# Reshaping a minibinder against an OmpH-like protein

A phenylalanine stands out among the glutamines and charged side chains that line the helices of this target, an OmpH-like outer membrane protein from Roseovarius. Facing it is a 77-residue minibinder with two helices joined by a loop. All structures and binding effects here are evaluated in silico, not measured.

Target sequence: MTYRSLVLASAFAVSLLGATAPQTTVAQEQEAPVKIAVVNIDQVIAQSAAGAALGEKLNAFQEEAQGQVAEQQKYIQDLRQKISDGVNSEDQAQLVNLRKQFEDATVQLRRFSDDKQREAQKIRAEGMQEIQKQFDPVFTAIQEEFNYDLILNKQTGVVLLVGERVDITQMVIDRLQ

Starting binder: SRYDELFDYYFDLQDKYEKLLKQMFENNKAGANGEISNFDYDRENEALQEAIDAVKAQMDQALEDLEEEAKILARKQ

In silico complex, binder last:
């Protein structure tokens, strides 16, 4: 779409025989050029208060889960030591029992660790979804205030260059605080 | 003994598995707190998941072998 502007320029109006009429340049009304913004959604999420809170939640979850894993690992290591110490003992029934306890404990620890890792991924995914739901009113407000026609995500491999004038990433971050 | 060899092998696999899970936890945290992009998070998460799945398959086989060996030892008593 071609933008043109015609400005009415007044020339001196001759009321006597030598006067030159004003030259009027009429600004032709045109639709404004399409106004586009680009936002780095990943950066907005990561630098938002909600992103920081999600990171802290995942850190606390990890610390609790790792503490429980460490306790169970110690229990398994103690069983391994008892089995090793008891290889030549008179009580072979106890050795069979210790081997069964070791096998059961290793299965239990693996299931616990798998469940905790899946839960962490779920916490992250749900937290990211909730953060994205906070974006709609911010984008609506920015669109209304600045009259953007299109707001694009800065997608790696698709967006090669972003000028400072169109990059609204920091403004979006500031409004989510 | 065969049981002791399988025992040691399973324990080595368990150590590797737990180390991979620790790396996965760190990747989840880094992705959420902005230390890495979501693109890099997804790539690292996929690579770690593939390594975890491979170690779990090895652990499953090793545990099955351990359980069979325990049955053999029990029959000899």
């Amino acid at each position: 779409m071609t933008y043109r502007s015609l400005v009415l320029a007044s020339a001196f109006a001759v009321s006597l025989l030598g006067a030159t009429a004003p030259q009027t340049t009429v600004a032709q009304e045109q639709e404004a050029p399409v106004k586009i913004a680009v936002v780095n959604i990943d950066q907005v999420i990561a630098q938002s208060a909600a992103g920081a809170a999600l990171g802290e939640k995942l850190n606390a979850f990890q610390e609790e889960a790792q503490g429980q894993v460490a306790e169970q690992q110690k229990y398994i290591q103690d069983l391994r030591q008892k089995i090793s110490d008891g290889v030549n003992s008179e009580d072979q029934a106890q050795l069979v029992n210790l081997r069964k306890q070791f096998e059961d404990a290793t299965v239990q620890l693996r299931r616990f660790s798998d469940d905790k890792q899946r839960e962490a991924q779920k916490i992250r995914a749900e937290g990211m979804q909730e953060i994205q739901k906070q974006f709609d009113p911010v984008f609506t407000a920015i669109q209304e205030e600045f009259n953007y026609d299109l707001i694009l995500n800065k997608q790696t491999g698709v967006v090669l260059l972003v000028g400072e004038r169109v990059d609204i990433t920091q403004m979006v971050i500031d409004r989510l605080q | 003994s065969r049981y002791d060899e399988l025992f040691d092998y399973y324990f080595d696999l368990q150590d590797k598995y737990e180390k991979l899970l620790k790396q996965m936890f760190e990747n989840n945290k880094a992705g959420a707190n902005g230390e890495i992009s979501n693109f890099d998070y997804d790539r690292e998460n996929e690579a770690l998941q593939e390594a975890i799945d491979a170690v779990k398959a090895q652990m499953d086989q090793a545990l099955e072998d351990l359980e069979e060996e325990a049955k053999i030892l029990a029959r000899k008593q």

Each variant makes one swap in the binder and is compared with the parent sequence, the best design so far.

## K22N

Judge the K22N variant: does predicted binding drop? No, it holds steady. In the binder's first helix, K22 only grazes the target's Q62 and Q66. Asparagine forms a hydrogen bond with Q66, but with no net benefit, so lysine stays.

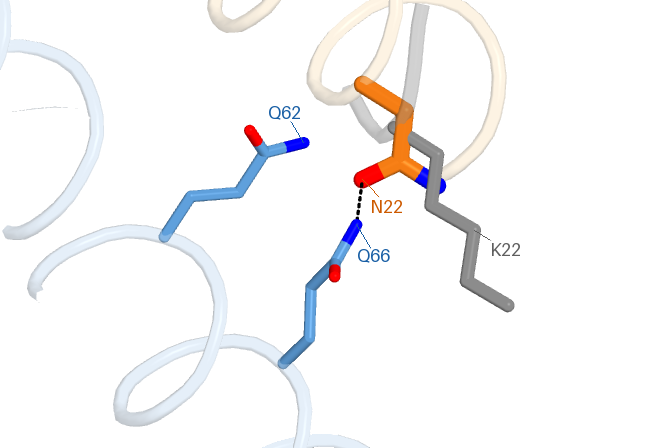
K22N beside the target's Q62 and Q66, with the old side chain gray, the new one orange and target residues blue. Each close-up shows one of several predicted models, with close polar atoms joined by dashes; a bond that most other predictions lack is treated as absent in the text.

## M24R

Which is expected to bind more tightly, M24R or the parent sequence? Neither; they look equivalent. M24, in the first helix, rests against the target's Q117, and arginine reaches Q121 as well. The binder's N45 loses its hydrogen bond to Q121, perhaps cancelling the gain, and methionine remains.

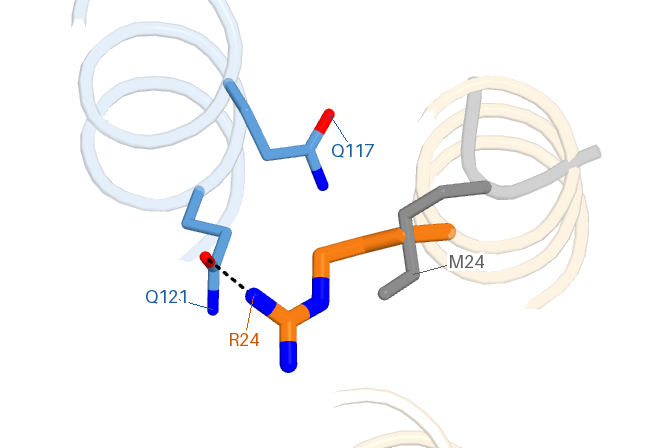
M24R with the target's Q117 and Q121.

## A32S

How is modelled binding affected by A32S? It isn't, really. Alanine and serine, both small, lean on the target's L54 from late in the first helix. The added hydroxyl finds no partner, and alanine is kept.

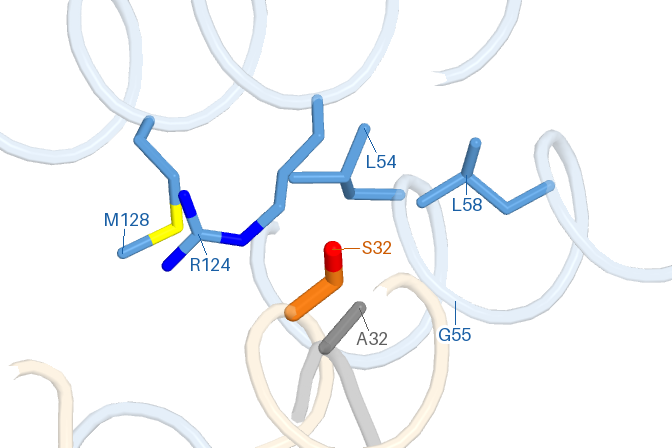
A32S among the target's L54, G55, L58, R124 and M128.

## K22A

Is predicted binding gained or reduced with K22A? Neither; it's unchanged. Alanine skims the target's Q62 and Q66 just as lysine does, suggesting that the long charged side chain adds little. The parent sequence stands.

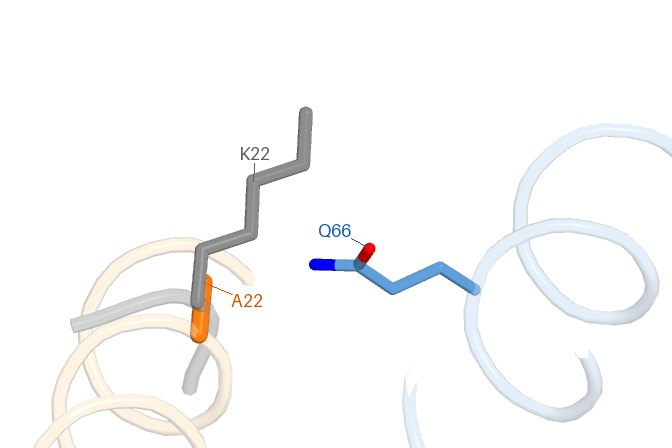
K22A near the target's Q66.

## E67I

Does modelled binding fall in the E67I variant? No, it stays level. E67, in the binder's second helix, sits near the like charge of the target's E103. Isoleucine removes that pairing and touches E103, while the binder's L63 loses its own contact there. The trade appears even and is not adopted.

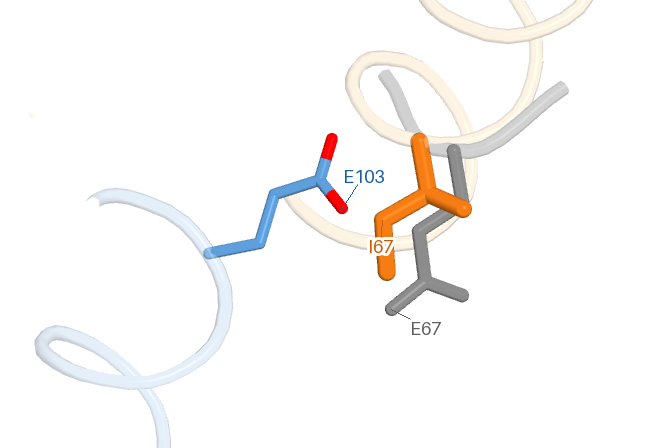
E67I opposite the target's E103.

## K29T

Compare K29T with the parent sequence: which is predicted to bind better? They come out alike. K29, in the first helix, lies against the target's N59 and hydrogen-bonds to it, whereas the shorter threonine meets G55. That bond seems dispensable, though lysine stays.

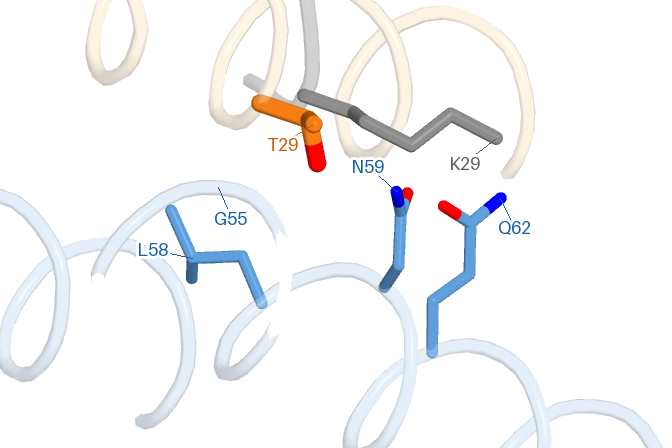
K29T with the target's G55, L58, N59 and Q62.

## Y17R

What does Y17R do to computed binding? It weakens it. Midway along the first helix, Y17 lies across the target's R110 and S113 and hydrogen-bonds to D114 and the R110 backbone. Arginine replaces all this with a salt bridge to D114, apparently a poor substitute for the ring's broad contact. Tyrosine is retained.

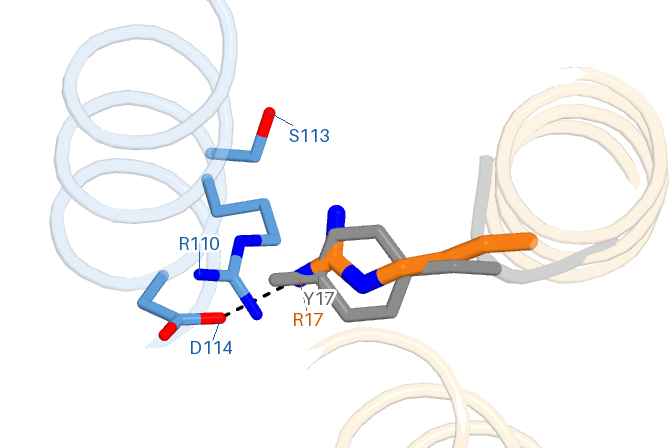
Y17R with the target's R110, S113 and D114.

## K22E

Does K22E raise or lower expected binding? Neither. Even with its charge reversed, the binder's position 22 only brushes the target's Q62 and Q66. This peripheral spot seems indifferent to the chemistry tried, so nothing is carried forward.

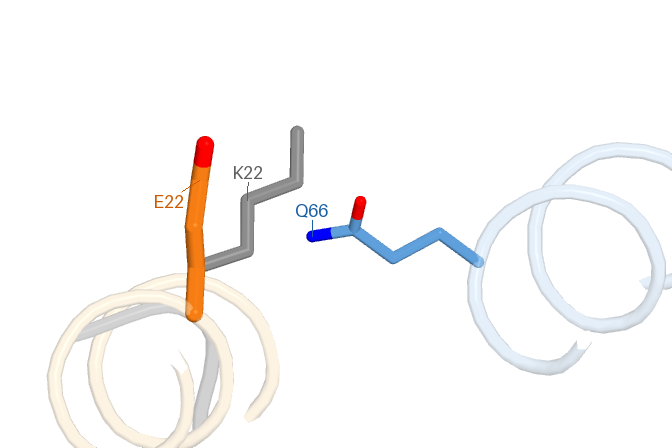
K22E near the target's Q66.

## K76A

Judge the K76A variant: does predicted binding drop? No, it holds. At the far end of the second helix, neither lysine nor alanine makes lasting contact with the target, which probably explains why. The parent sequence is unchanged.

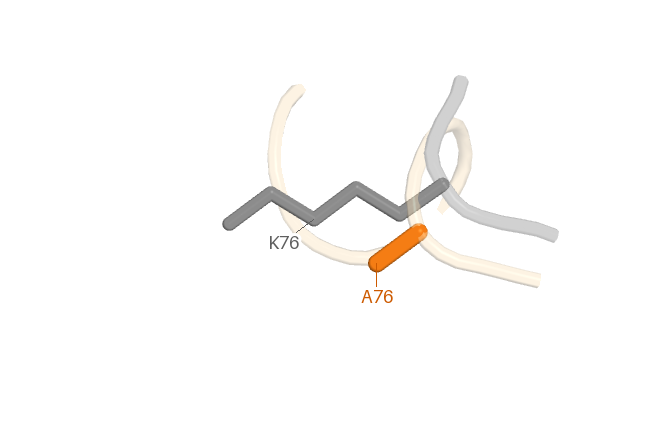
K76A, with no target residue close enough to draw.

## N38I

Between N38I and the parent sequence, which is modelled to bind more tightly? The N38I variant, by a wide margin. N38, early in the second helix, hydrogen-bonds to the target's R124. Isoleucine gives that up, a backbone hydrogen bond forms with the target's D42, and the binder shifts its pose.

The binder's D4 now forms a salt bridge with the target's R99, and the binder's F7 leaves R80 for R99 and E103. The bridge from the binder's D8 to R80 is lost. The benefit may lie in this reseating as much as in the hydrophobic side chain itself. N38I becomes the parent sequence.

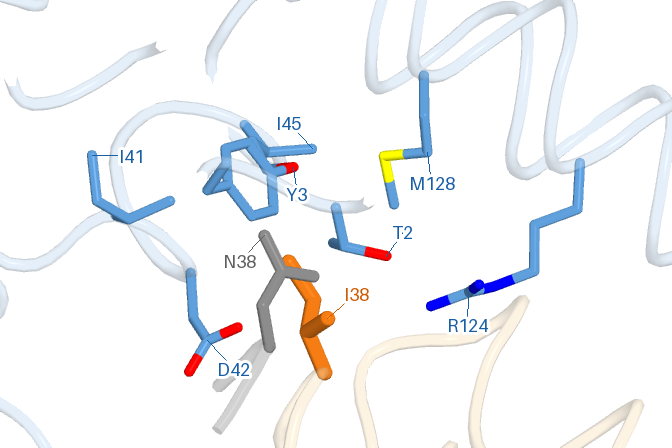
N38I amid the target's I41, D42, I45, R124 and M128.

## N45E

How is predicted binding affected by N45E? Negatively, and severely. In the new pose, N45 of the second helix hydrogen-bonds to the target's Q117, while glutamate scarcely reaches Q121. The binder shifts, its D4 and F7 leaving the target's R99 and its older R80 contacts returning. The bond to Q117 may help hold the favored pose, so asparagine stays.

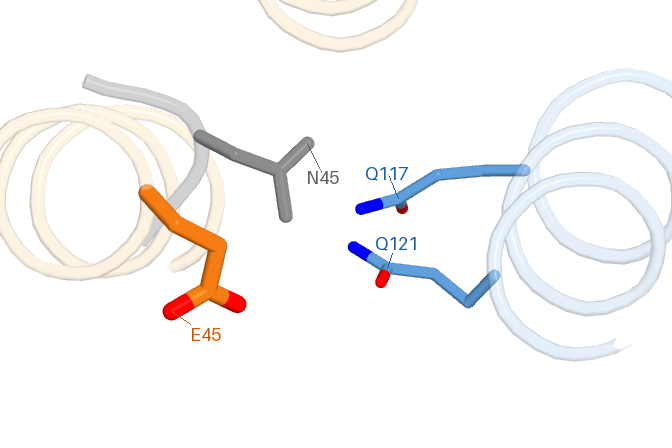
N45E with the target's Q117 and Q121.

## D60R

Is computed binding gained or reduced with D60R? Greatly reduced. D60, in the second helix, forms a salt bridge with the target's R110. Arginine puts positive charge beside positive charge, and the binder's M59 also loses touch with R110. Trading attraction for repulsion is the likely cause, and the swap is discarded.

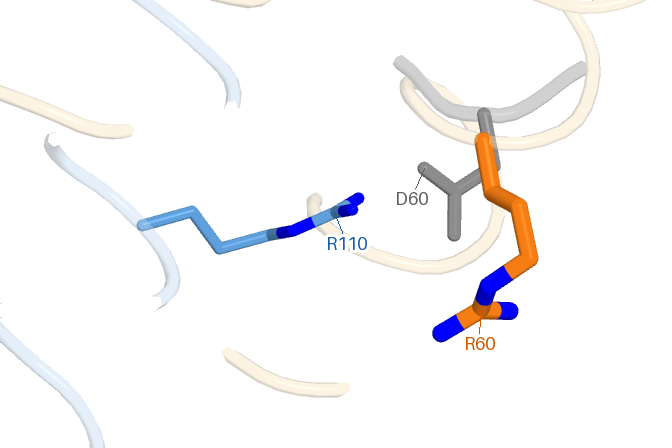
D60R facing the target's R110.

## Y17L

Does expected binding drop in the Y17L variant? Yes, steeply. The binder's Y17 now rests on the target's L109 and R110, but leucine keeps no stable contact. The pose shifts, and the binder's D4 and F7 leave the target's R99. As arginine also costs predicted binding here, neither length nor hydrophobicity alone seems to replace the ring. Tyrosine stays.

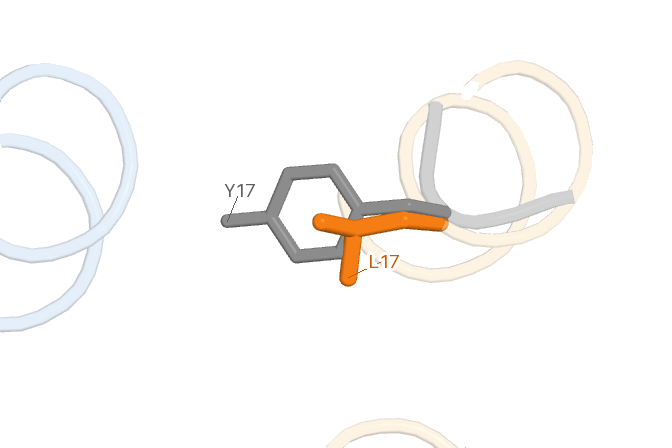
Y17L with the old binder laid onto the new pose and no target residue close enough to draw.

## G34H

Set G34H against the parent sequence: which has the stronger predicted binding? The G34H variant. G34, in the binder's loop, has no side chain and no lasting target contact. Histidine settles against the target's A46 and G51 and hydrogen-bonds to the G51 backbone; such small residues plausibly leave room for a ring.

Elsewhere, the binder's Y10 gains a hydrogen bond to the target's R110, though bonds to Q62 and Q77 disappear. G34H joins N38I in the parent sequence.

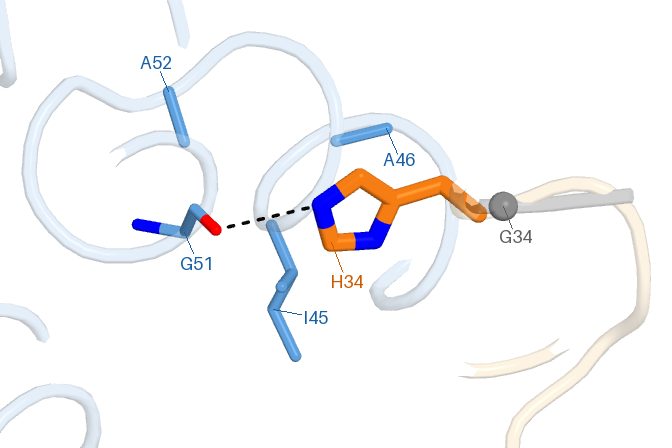
G34H beside the target's I45, A46, G51 and A52.

## F11N

How does modelled binding respond to F11N? Hardly at all. F11, in the first helix, nestles against the target's R80, I83 and F102. Asparagine still touches F102 and makes hydrogen bonds with R80, which may offset the lost hydrophobic contact. Phenylalanine is kept.

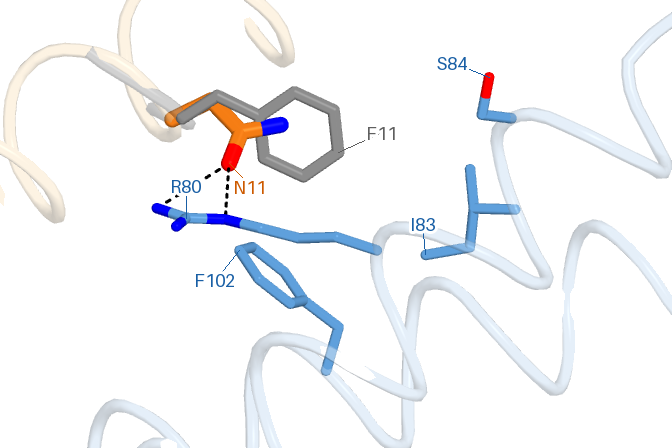
F11N with the target's R80, I83, S84 and F102.

## L63A

Is predicted binding won or lost with L63A? Neither; it's about the same. L63, in the second helix, leans on the target's E103, which alanine only just reaches. Leucine against a charged residue seems to contribute little, but it remains.

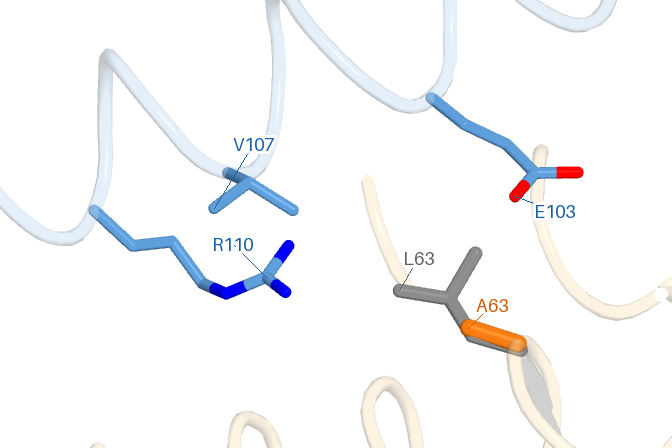
L63A near the target's E103, V107 and R110.

## N45H

Judge the N45H variant: does computed binding drop? No, it holds steady. Like the binder's N45, histidine hydrogen-bonds to the target's Q117, and it adds contact with Q117 and Q121. Keeping that bond may be why it is tolerated where glutamate is not. The swap is not adopted.

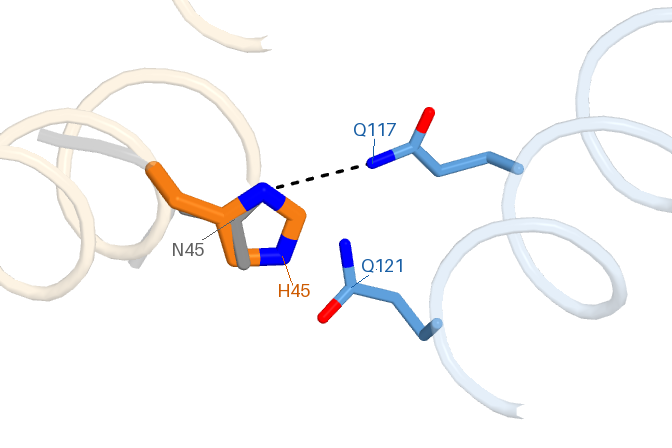
N45H with the target's Q117 and Q121.

## What does this target want from a binder?

The best design carries N38I and G34H. It is predicted to bind far better than the starting binder, with a confidently modelled interface.

Final binder: SRYDELFDYYFDLQDKYEKLLKQMFENNKAGANHEISIFDYDRENEALQEAIDAVKAQMDQALEDLEEEAKILARKQ

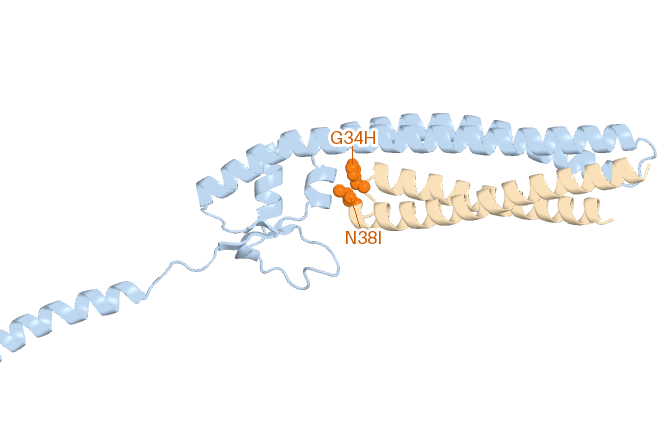
The whole final complex, with the target pale blue, the binder pale orange and the side chains that differ from the start as orange spheres.

Around the target's R110, the predictions favor tyrosine at binder position 17 and an acidic partner at 60. Near the binder's loop, they favor isoleucine at 38, which lies against the target's M128 in the final model, and histidine at 34, beside A46 and G51. Position 45 appears to need a hydrogen-bond partner for the target's Q117, either asparagine or histidine.

The binder's F7, Y10 and F11 gather around the target's F102, although position 11 also accepts asparagine. Salt bridges join the binder's D4, D15, D42 and K56 to the target's R99, R80, R124 and D114, respectively, but none of these is tested by a swap.

The predictions argue against arginine or leucine at binder position 17, glutamate at 45, and a positive charge at 60. The swaps tried at 22, 24, 29, 32, 63, 67 and 76 make little modelled difference. Above all, the predictions favor side chains that preserve the pose in which the binder's D4 and F7 meet the target's R99.